Engineer: This site mixes grease with charge. On the target, Y17 and F18 offer aromatic surface and V41 and V42 sit on a strand, but E14, E40, D43 and E46 put acid all around them, with R19 and K22 adding positive charge nearby. How does a binder cover the grease without burying unpaired charge? The target is transcription elongation factor GreAB from Betaproteobacteria, and the binder is a nanobody. Numbering simply runs along each chain.

Target: MNTTLSNTERMLTEIDYFRLSKLDKLSYPIELEDGLDAAEVVDSAEIPDDVVTMNSLFVIADDTTGHRTQLRLCYPGNAAPAQGNISVLSPAGASMLGLRCGAIASWRSLQGEVRFARIVELLFQPEAAGDYSL

Starting nanobody: QVQLQESGGGLVQPGGSLRLSCAASGFVFDIVLMRWYRQAPGEEREFVAFIFWSLPKLNYADSVKGRFTISRDNGKNTLYLQMNSLKPEDTAVYFCVALLLNLQDSWGQGTQVTVSS

The predicted pose of the binder on its target:
């Protein structure tokens, strides 16, 4: 029996890791704390172009219904959930940080239910466009 | 301002070892992380390794993983690169680079490493 579902590897750039480390840890959802502790941190020039990084624009899908949603992962000051700009400090945003296309994010909703979404596609990654300053 | 001075380069045979040092001076409290980069003649600059100055993360390029070890001595404000099992492909000028709090880089002058029979 393989352990193919036992690891969800997360990968963060060194800049994203540093900037996130400056946020108040009391504001971290458990998803973010776990993600930062487990993440492999890589140089920004080395990050694969299918990883959700800060300020990435990407598509998720509900595995049950197939419903797709476009999201941008952002720092708290730029959150606009009605426009799909979700904060990295939200459980959903934190659960998606550092995942690759094909991976499944999971988080606990405000009502306490566990939610799942698959990362389907990256539409824009700042690092792939050569922008490490966003 | 942060000033960086590399040392420890030289000529070594394949399979050999070298230890590079990078002494940091000036406003060293501004350092977020330190990197080694290298550049061979006619090639673009290539990432080798980084280590955070005060956070618990480091990493290596795949091409050097298992052979090179990055480390630091904050008491001496010095970054090190232990290079083992050297190959001709490791021949390059090696640069020490500091990422500062303003997210800009400060570069050393480089030290030549030549791996040749």
């Amino acid at each position: 029996m393989n352990t193919t579902l036992s690891n969800t590897e997360r990968m963060l750039t060194e800049i994203d890791y540093f900037r996130l480390s400056k946020l108040d840890k009391l504001s971290y959802p458990i998803e973010l704390e776990d993600g930062l502790d487990a993440a492999e941190v890589v140089d920004s020039a080395e990050i694969p172009d299918d990883v959700v990084t800060m300020n990435s624009l990407f598509v998720i899908a509900d595995d049950t219904t197939g419903h797709r949603t476009q999201l941008r992962l952002c720092y708290p000051g730029n959150a606009a959930p009605a426009q799909g700009n979700i904060s990295v400090l939200s459980p959903a945003g934190a659960s998606m940080l550092g995942l690759r296309c094909g991976a499944i994010a999971s988080w606990r909703s405000l009502q306490g239910e566990v939610r799942f979404a698959r990362i389907v596609e990256l539409l824009f990654q700042p690092e792939a466009a050569g922008d490490y300053s966003l | 301002q942060v000033q960086l001075q590399e040392s420890g380069g030289g000529l070594v045979q394949p399979g050999g070892s070298l230890r590079l040092s990078c002494a940091a001076s000036g406003f060293v409290f501004d350092i977020v992380l330190m990197r080694w980069y290298r550049q061979a003649p006619g090639e673009e600059r290539e990432f080798v390794a980084f280590i955070f100055w005060s956070l618990p993360k480091l990493n290596y390029a795949d091409s050097v993983k298992g052979r090179f070890t990055i480390s630091r001595d904050n008491g001496k404000n010095t970054l090190y690169l232990q290079m083992n099992s050297l190959k001709p492909e490791d021949t390059a000028v090696y640069f020490c680079v500091a990422l500062l709090l303003n997210l800009q880089d400060s570069w050393g002058q480089g030290t030549q490493v030549t791996v040749s029979s």

Analyst: Nothing here has been measured: the structures and the outcomes are all computed. In the starting model, the binder's CDR1 places V32 on F18, L33 on E14, and R35 in salt bridges with E14 and D43. In CDR2, F50 covers V41 and V42, F52 covers E14 and Y17, and L55 covers Y17 and S21. K57 lies on Y17 and V41 and hydrogen-bonds to the backbone of D37 and A39, while N59 hydrogen-bonds to E40 and to the backbone of V41. That start is the first running best.

Engineer: Round one changes four CDR2 positions: F50V/L55H/K57Y/N59R. Is stronger binding than the running best predicted?

Analyst: No, much weaker binding is predicted, and the start stays. The model no longer settles on a way to dock, so the contacts of all four residues are in doubt. Swapping F50 for valine probably gives up greasy surface over V41 and V42, but four swaps came together and none can be singled out.

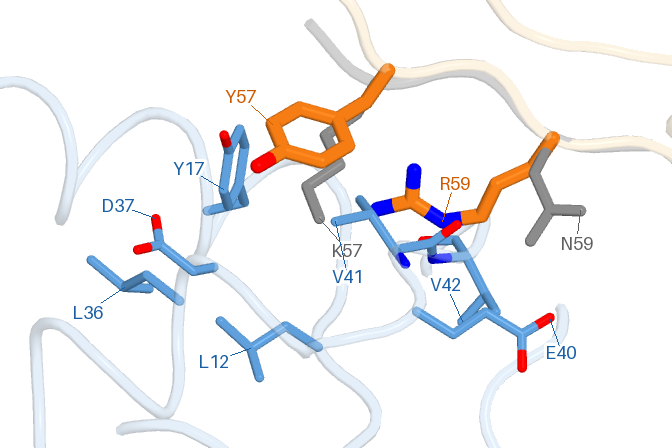
Close-up of K57Y and N59R laid onto the earlier design's pose, near target residues Y17, E40 and V41, with old side chains gray, new ones orange and target residues blue. Only one of the repeated predictions is pictured each time, with dashes for its possible hydrogen bonds; the text counts only contacts that most of the models share.

Engineer: Next, N59L alone, in CDR2. Is it expected to be affinity-enhancing or affinity-reducing?

Analyst: Expected to be strongly reducing, so it is dropped. N59 had hydrogen bonds to E40 and to the backbone of V41; with leucine, no reliable docked arrangement emerges. The likely reason is polarity, since leucine's side chain cannot hydrogen-bond.

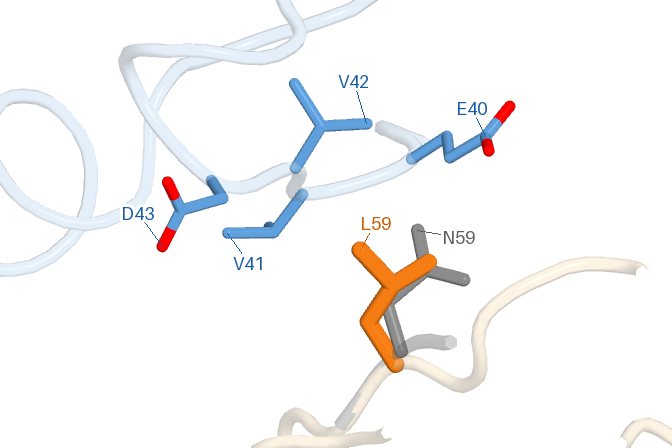
Close-up of N59L with target residues E40, V41, V42 and D43.

Engineer: Now K57Y by itself. What would you expect it to do to the strength of binding, if anything?

Analyst: Probably weaken it a great deal; the start remains the running best. K57 had lain on Y17 and V41 while bonding to the backbone of D37 and A39. The tyrosine version has no trustworthy pose. Perhaps the bulky ring is hard to fit here.

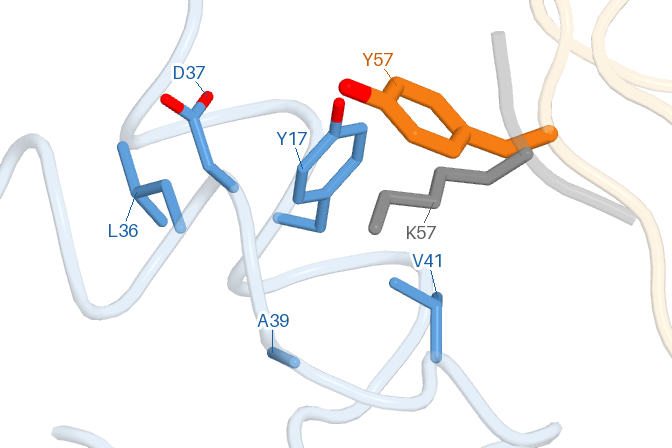
Close-up of K57Y laid onto the earlier design's pose, with target residues Y17, D37, A39 and V41.

Engineer: R35K, in CDR1, keeps the positive charge. Would the binder be predicted to bind better or worse?

Analyst: Better, by the predictions, and R35K becomes the running best. K35 keeps the salt bridges with E14 and D43 and also lies against E14. Nearby, the binder's Y37 gains a hydrogen bond to D43 and F50 now touches D43, while L55 leaves S21. The smaller lysine may simply fit better between the two acids.

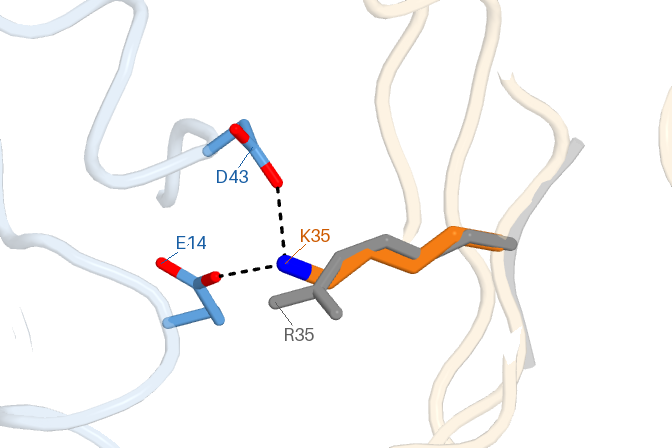
Close-up of R35K with target residues E14 and D43.

Engineer: With K35 in place, take F50I/F52L/L55H in CDR2 plus L99F in CDR3. Can that variant out-bind the running best in the predictions?

Analyst: No, it is predicted to fall far short, and K35 alone carries on. F50 had covered E14, V41, V42 and D43, and F52 had covered E14, Y17 and F18. The new model gives no dependable placement. Losing two aromatic rings probably hurts, though the four swaps can't be separated.

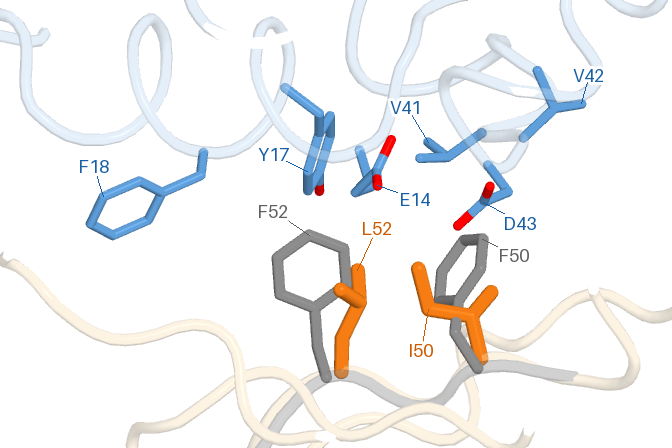
Close-up of F50I and F52L laid onto the earlier design's pose, with target residues E14, Y17, F18, V41, V42 and D43.

Engineer: A gentler one: L55V, in CDR2. Does it bring about stronger predicted binding?

Analyst: No, binding is predicted to weaken, and the swap is not kept. L55 rested on Y17, and V55 holds no lasting contact with the target. Valine is shorter, so it probably reaches less of that ring.

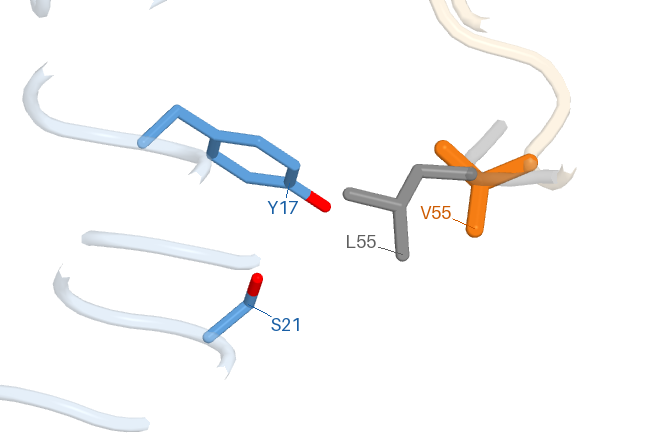
Close-up of L55V with target residues Y17 and S21.

Engineer: L55F/N59R/L101R/L103R adds three arginines, two of them in CDR3. Expected to be enhancing or reducing?

Analyst: Expected to be reducing; the running best is unchanged. There are gains: R59 forms salt bridges with E40 and E46, and F55 stays on Y17. But the bond to V41's backbone goes, R101 hardly meets F18, and R103 leaves F18 to sit near the target's R19. That like charge is a plausible cost, but the swaps came as a set.

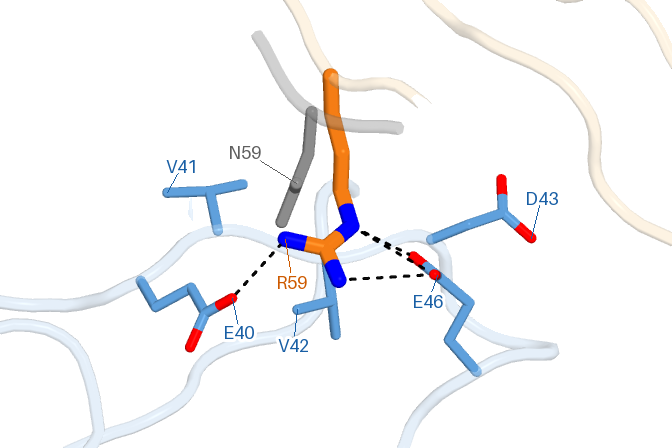
Close-up of N59R with target residues E40, V41, V42, D43 and E46.

Engineer: V32E, in CDR1, puts an acid near the target's K22. What would you expect for the strength of binding?

Analyst: Probably a weaker grip, so V32 stays. E32 is modelled still touching F18 and gaining a salt bridge with K22, so the contacts alone don't explain the loss. One possible reason is the cost of holding a charge against greasy F18.

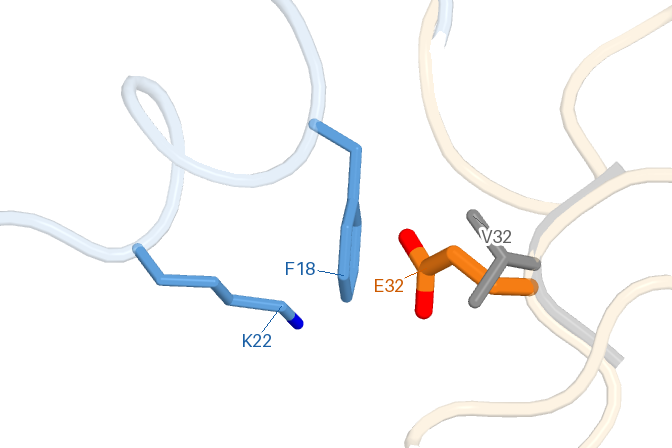
Close-up of V32E with target residues F18 and K22.

Engineer: V32W/F52W/L55Q/K57W brings in three tryptophans. Predicted to bind better or worse?

Analyst: Much worse, apparently, and the set is discarded. V32 had sat on F18, F52 on E14, Y17 and F18, L55 on Y17, and K57 on Y17 and V41. None of these contacts can be relied on now. Three large side chains may crowd the site, but no single swap can be blamed.

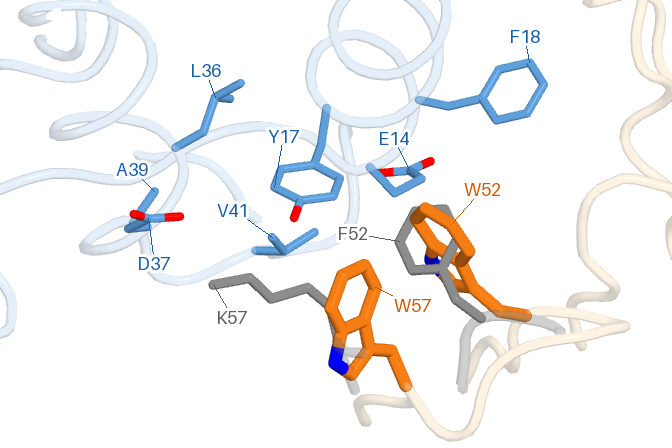
Close-up of F52W and K57W with target residues E14, Y17, F18, A39 and V41.

Engineer: F50L/F52Y/K57V/N59H keeps a ring at 52. Can it out-bind the running best, by prediction?

Analyst: No, it falls far short in the predictions, and K35 alone still leads. The model finds no convincing pose, so the coverage by F50 and F52 and the bonds from K57 and N59 are all in question. Tyrosine does add a polar group where F52 met Y17 and F18, but its share of the loss is unknown.

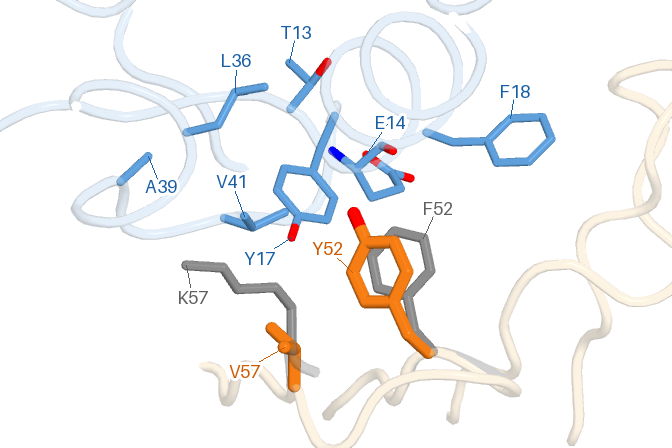
Close-up of F52Y and K57V laid onto the earlier design's pose, with target residues E14, Y17, F18, A39 and V41.

Engineer: F52K/L55R in CDR2 with L101E/L103Y in CDR3. Does stronger binding result in the predictions?

Analyst: No, far weaker binding is predicted, and nothing carries over. F52, L55, L101 and L103 had together covered Y17 and F18, and the new version has no settled docking. Three of the four swaps put charge where there was grease, which probably costs contact, though the blame can't be divided.

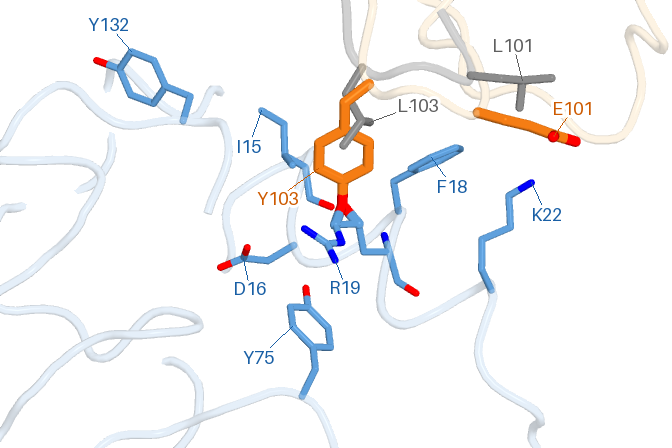
Close-up of L103Y and L101E with target residues I15, F18, R19, K22 and Y132.

Engineer: Back to a single swap: N59S. Expected to enhance or reduce affinity?

Analyst: Expected to do neither; it ranks about level, so N59 is kept. S59 gives up the bond to E40 but keeps the one to V41's backbone. L55 regains S21 while L101 loses F18. Serine is small and polar like asparagine, which may be why it is tolerated.

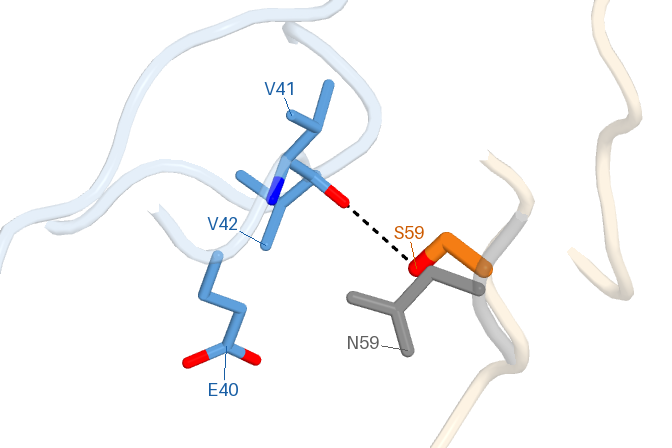
Close-up of N59S with target residues E40, V41 and V42.

Engineer: L55F/K57M, both in CDR2. What would you expect them to do to binding?

Analyst: Probably weaken it, so neither is adopted. F55 still covers Y17 and M57 still covers Y17 and V41, but methionine loses K57's bond to A39's backbone, and F52 lets go of Y17 and F18. The larger F55 may disturb its neighbor F52; the pair can't be untangled.

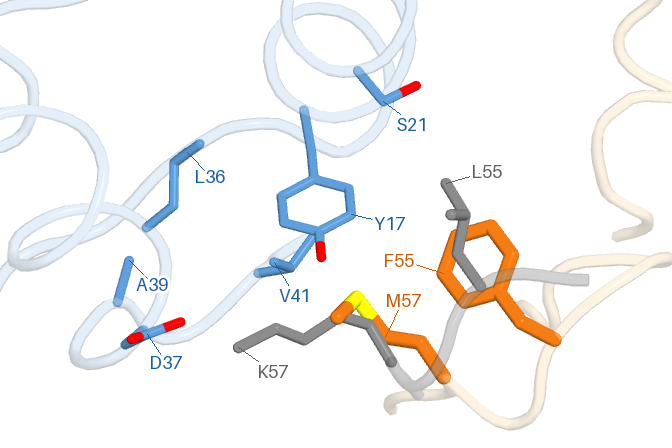
Close-up of K57M and L55F with target residues Y17, S21, A39 and V41.

Engineer: F52H/K57N, again in CDR2. Would the binder be predicted to do better or worse?

Analyst: Far worse, by the predictions, and the running best stands. F52 had lain over E14, Y17 and F18, and K57 over Y17 and V41. With both changed, no pose can be trusted. Histidine is smaller and more polar than phenylalanine, a likely handicap on this greasy patch, but K57N may share the blame.

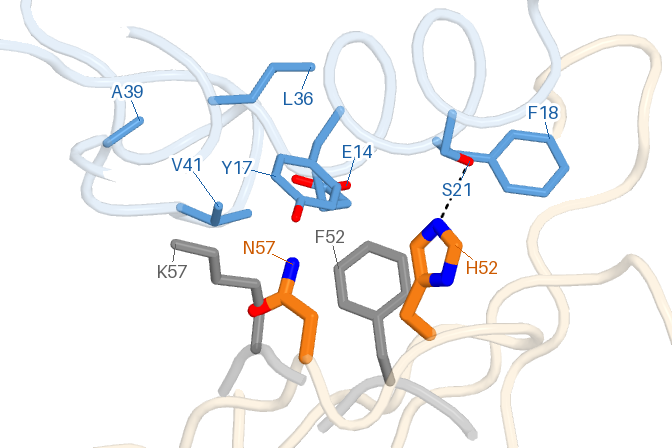
Close-up of K57N and F52H with target residues E14, Y17, F18, A39 and V41.

Engineer: F50R/L103Q sets an arginine among the target's acids. Can it out-bind the running best, as predicted?

Analyst: No, it is predicted to fall short and isn't carried forward. R50 does form salt bridges with E14 and D43 and bonds to V41's backbone. But K35 loses its touch on E14, F47 leaves D43 and E46, and Q103 has no stable contact where L103 met F18 and R19. R50 may be competing with K35 for the same acids, though Q103 changed too.

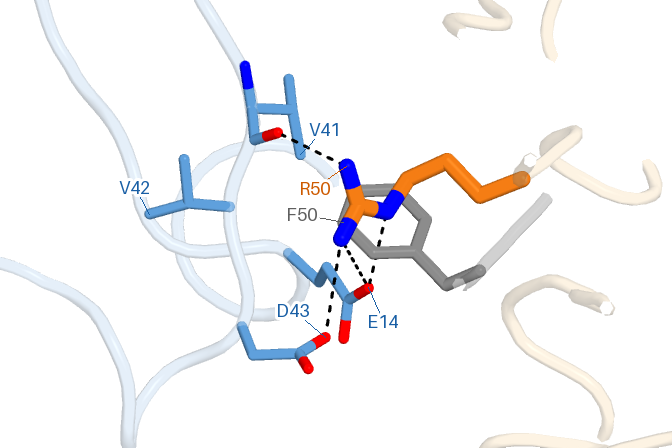
Close-up of F50R with target residues E14, V41, V42 and D43.

Engineer: F29S/L33I, both in CDR1. Is stronger binding predicted?

Analyst: Yes, stronger binding is predicted, and both swaps join K35 in the running best. The contacts don't explain it. Position 29 meets no target residue before or after, and I33 rests on E14 just as L33 did. Meanwhile L55 leaves Y17, K57 loses A39's backbone and L101 leaves F18. Which swap helps is unknown.

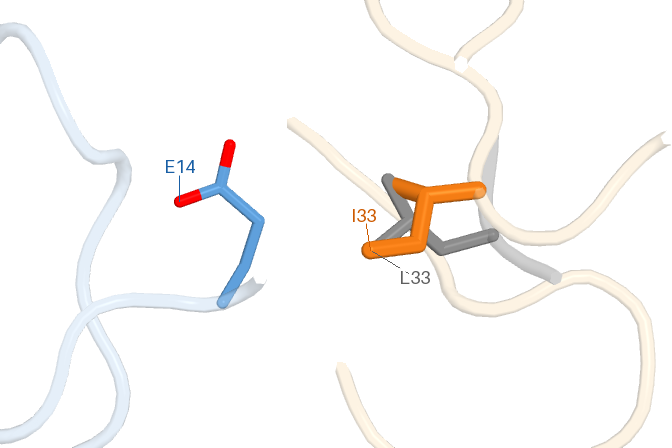
Close-up of L33I with target residue E14.

Engineer: On that background, W53R/K57V in CDR2 with L101E/L103I in CDR3. Expected to be enhancing or reducing?

Analyst: Expected to be enhancing, and all four are kept. V57 covers Y17 and now V41, where K57 had only Y17. I103 keeps I15 and F18 and trades R19 for S133. E101 only grazes F18 and K22, and position 53 has no steady contact either way. Greasy side chains at 57 and 103 suit their neighbors, but the credit belongs to the set.

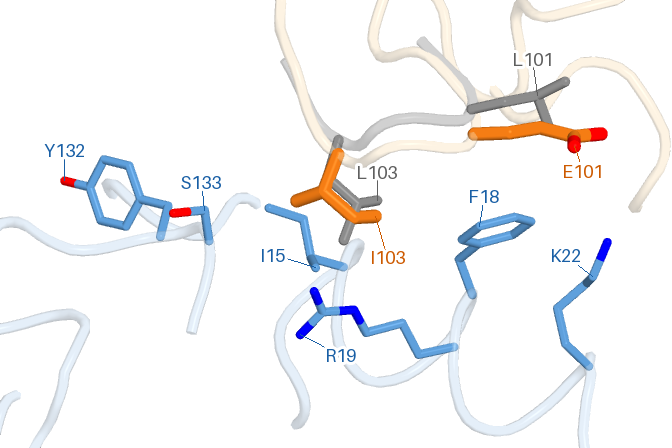
Close-up of L103I and L101E with target residues I15, F18, R19, K22, Y132 and S133.

Engineer: Where does that leave the design?

Analyst: This last running best is the best overall, predicted to bind far better than the start. It carries F29S, L33I, R35K, W53R, K57V, L101E and L103I.

Final nanobody: QVQLQESGGGLVQPGGSLRLSCAASGFVSDIVIMKWYRQAPGEEREFVAFIFRSLPVLNYADSVKGRFTISRDNGKNTLYLQMNSLKPEDTAVYFCVALLENIQDSWGQGTQVTVSS

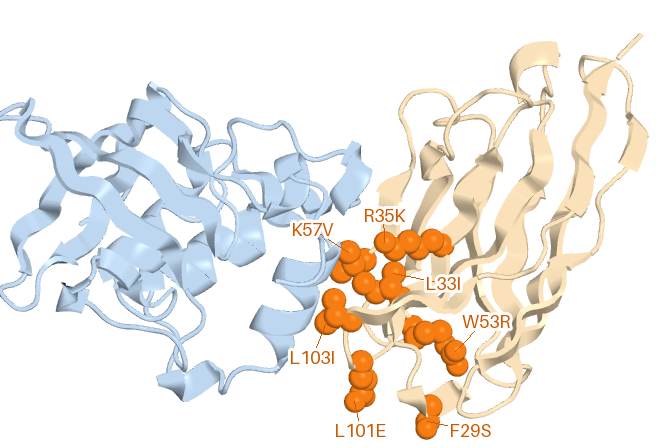
The whole final complex, target pale blue and binder pale orange, with side chains that differ from the start as orange spheres.

Engineer: So what does this target want from a binder?

Analyst: The predictions favor a positive charge at 35, with lysine ahead of arginine, to pair with E14 and D43. They favor phenylalanine at 50, over V41 and V42, and at 52, over Y17 and F18. Every replacement tried at either lost, though always alongside other swaps.

At 59, they favor a small polar side chain that can bond to V41's backbone: serine ties with asparagine, and leucine fails badly. At 32, keep something greasy against F18, since glutamate alone weakens the prediction despite its salt bridge with K22. At 103, isoleucine sits in the best design, while arginine, glutamine and tyrosine appear only in losing sets.

Engineer: And the less certain positions?

Analyst: At 57, avoid tyrosine; valine is in the best design but also in one losing set, so its surroundings seem to matter. At 55, keep leucine: valine alone is predicted weaker, even though L55 has no listed contact in the final model. At 101, glutamate appears in both a losing and a winning set, so that question stays open. The broad lesson is to match grease with grease, and to add charge only where it pairs with the target without giving up that cover.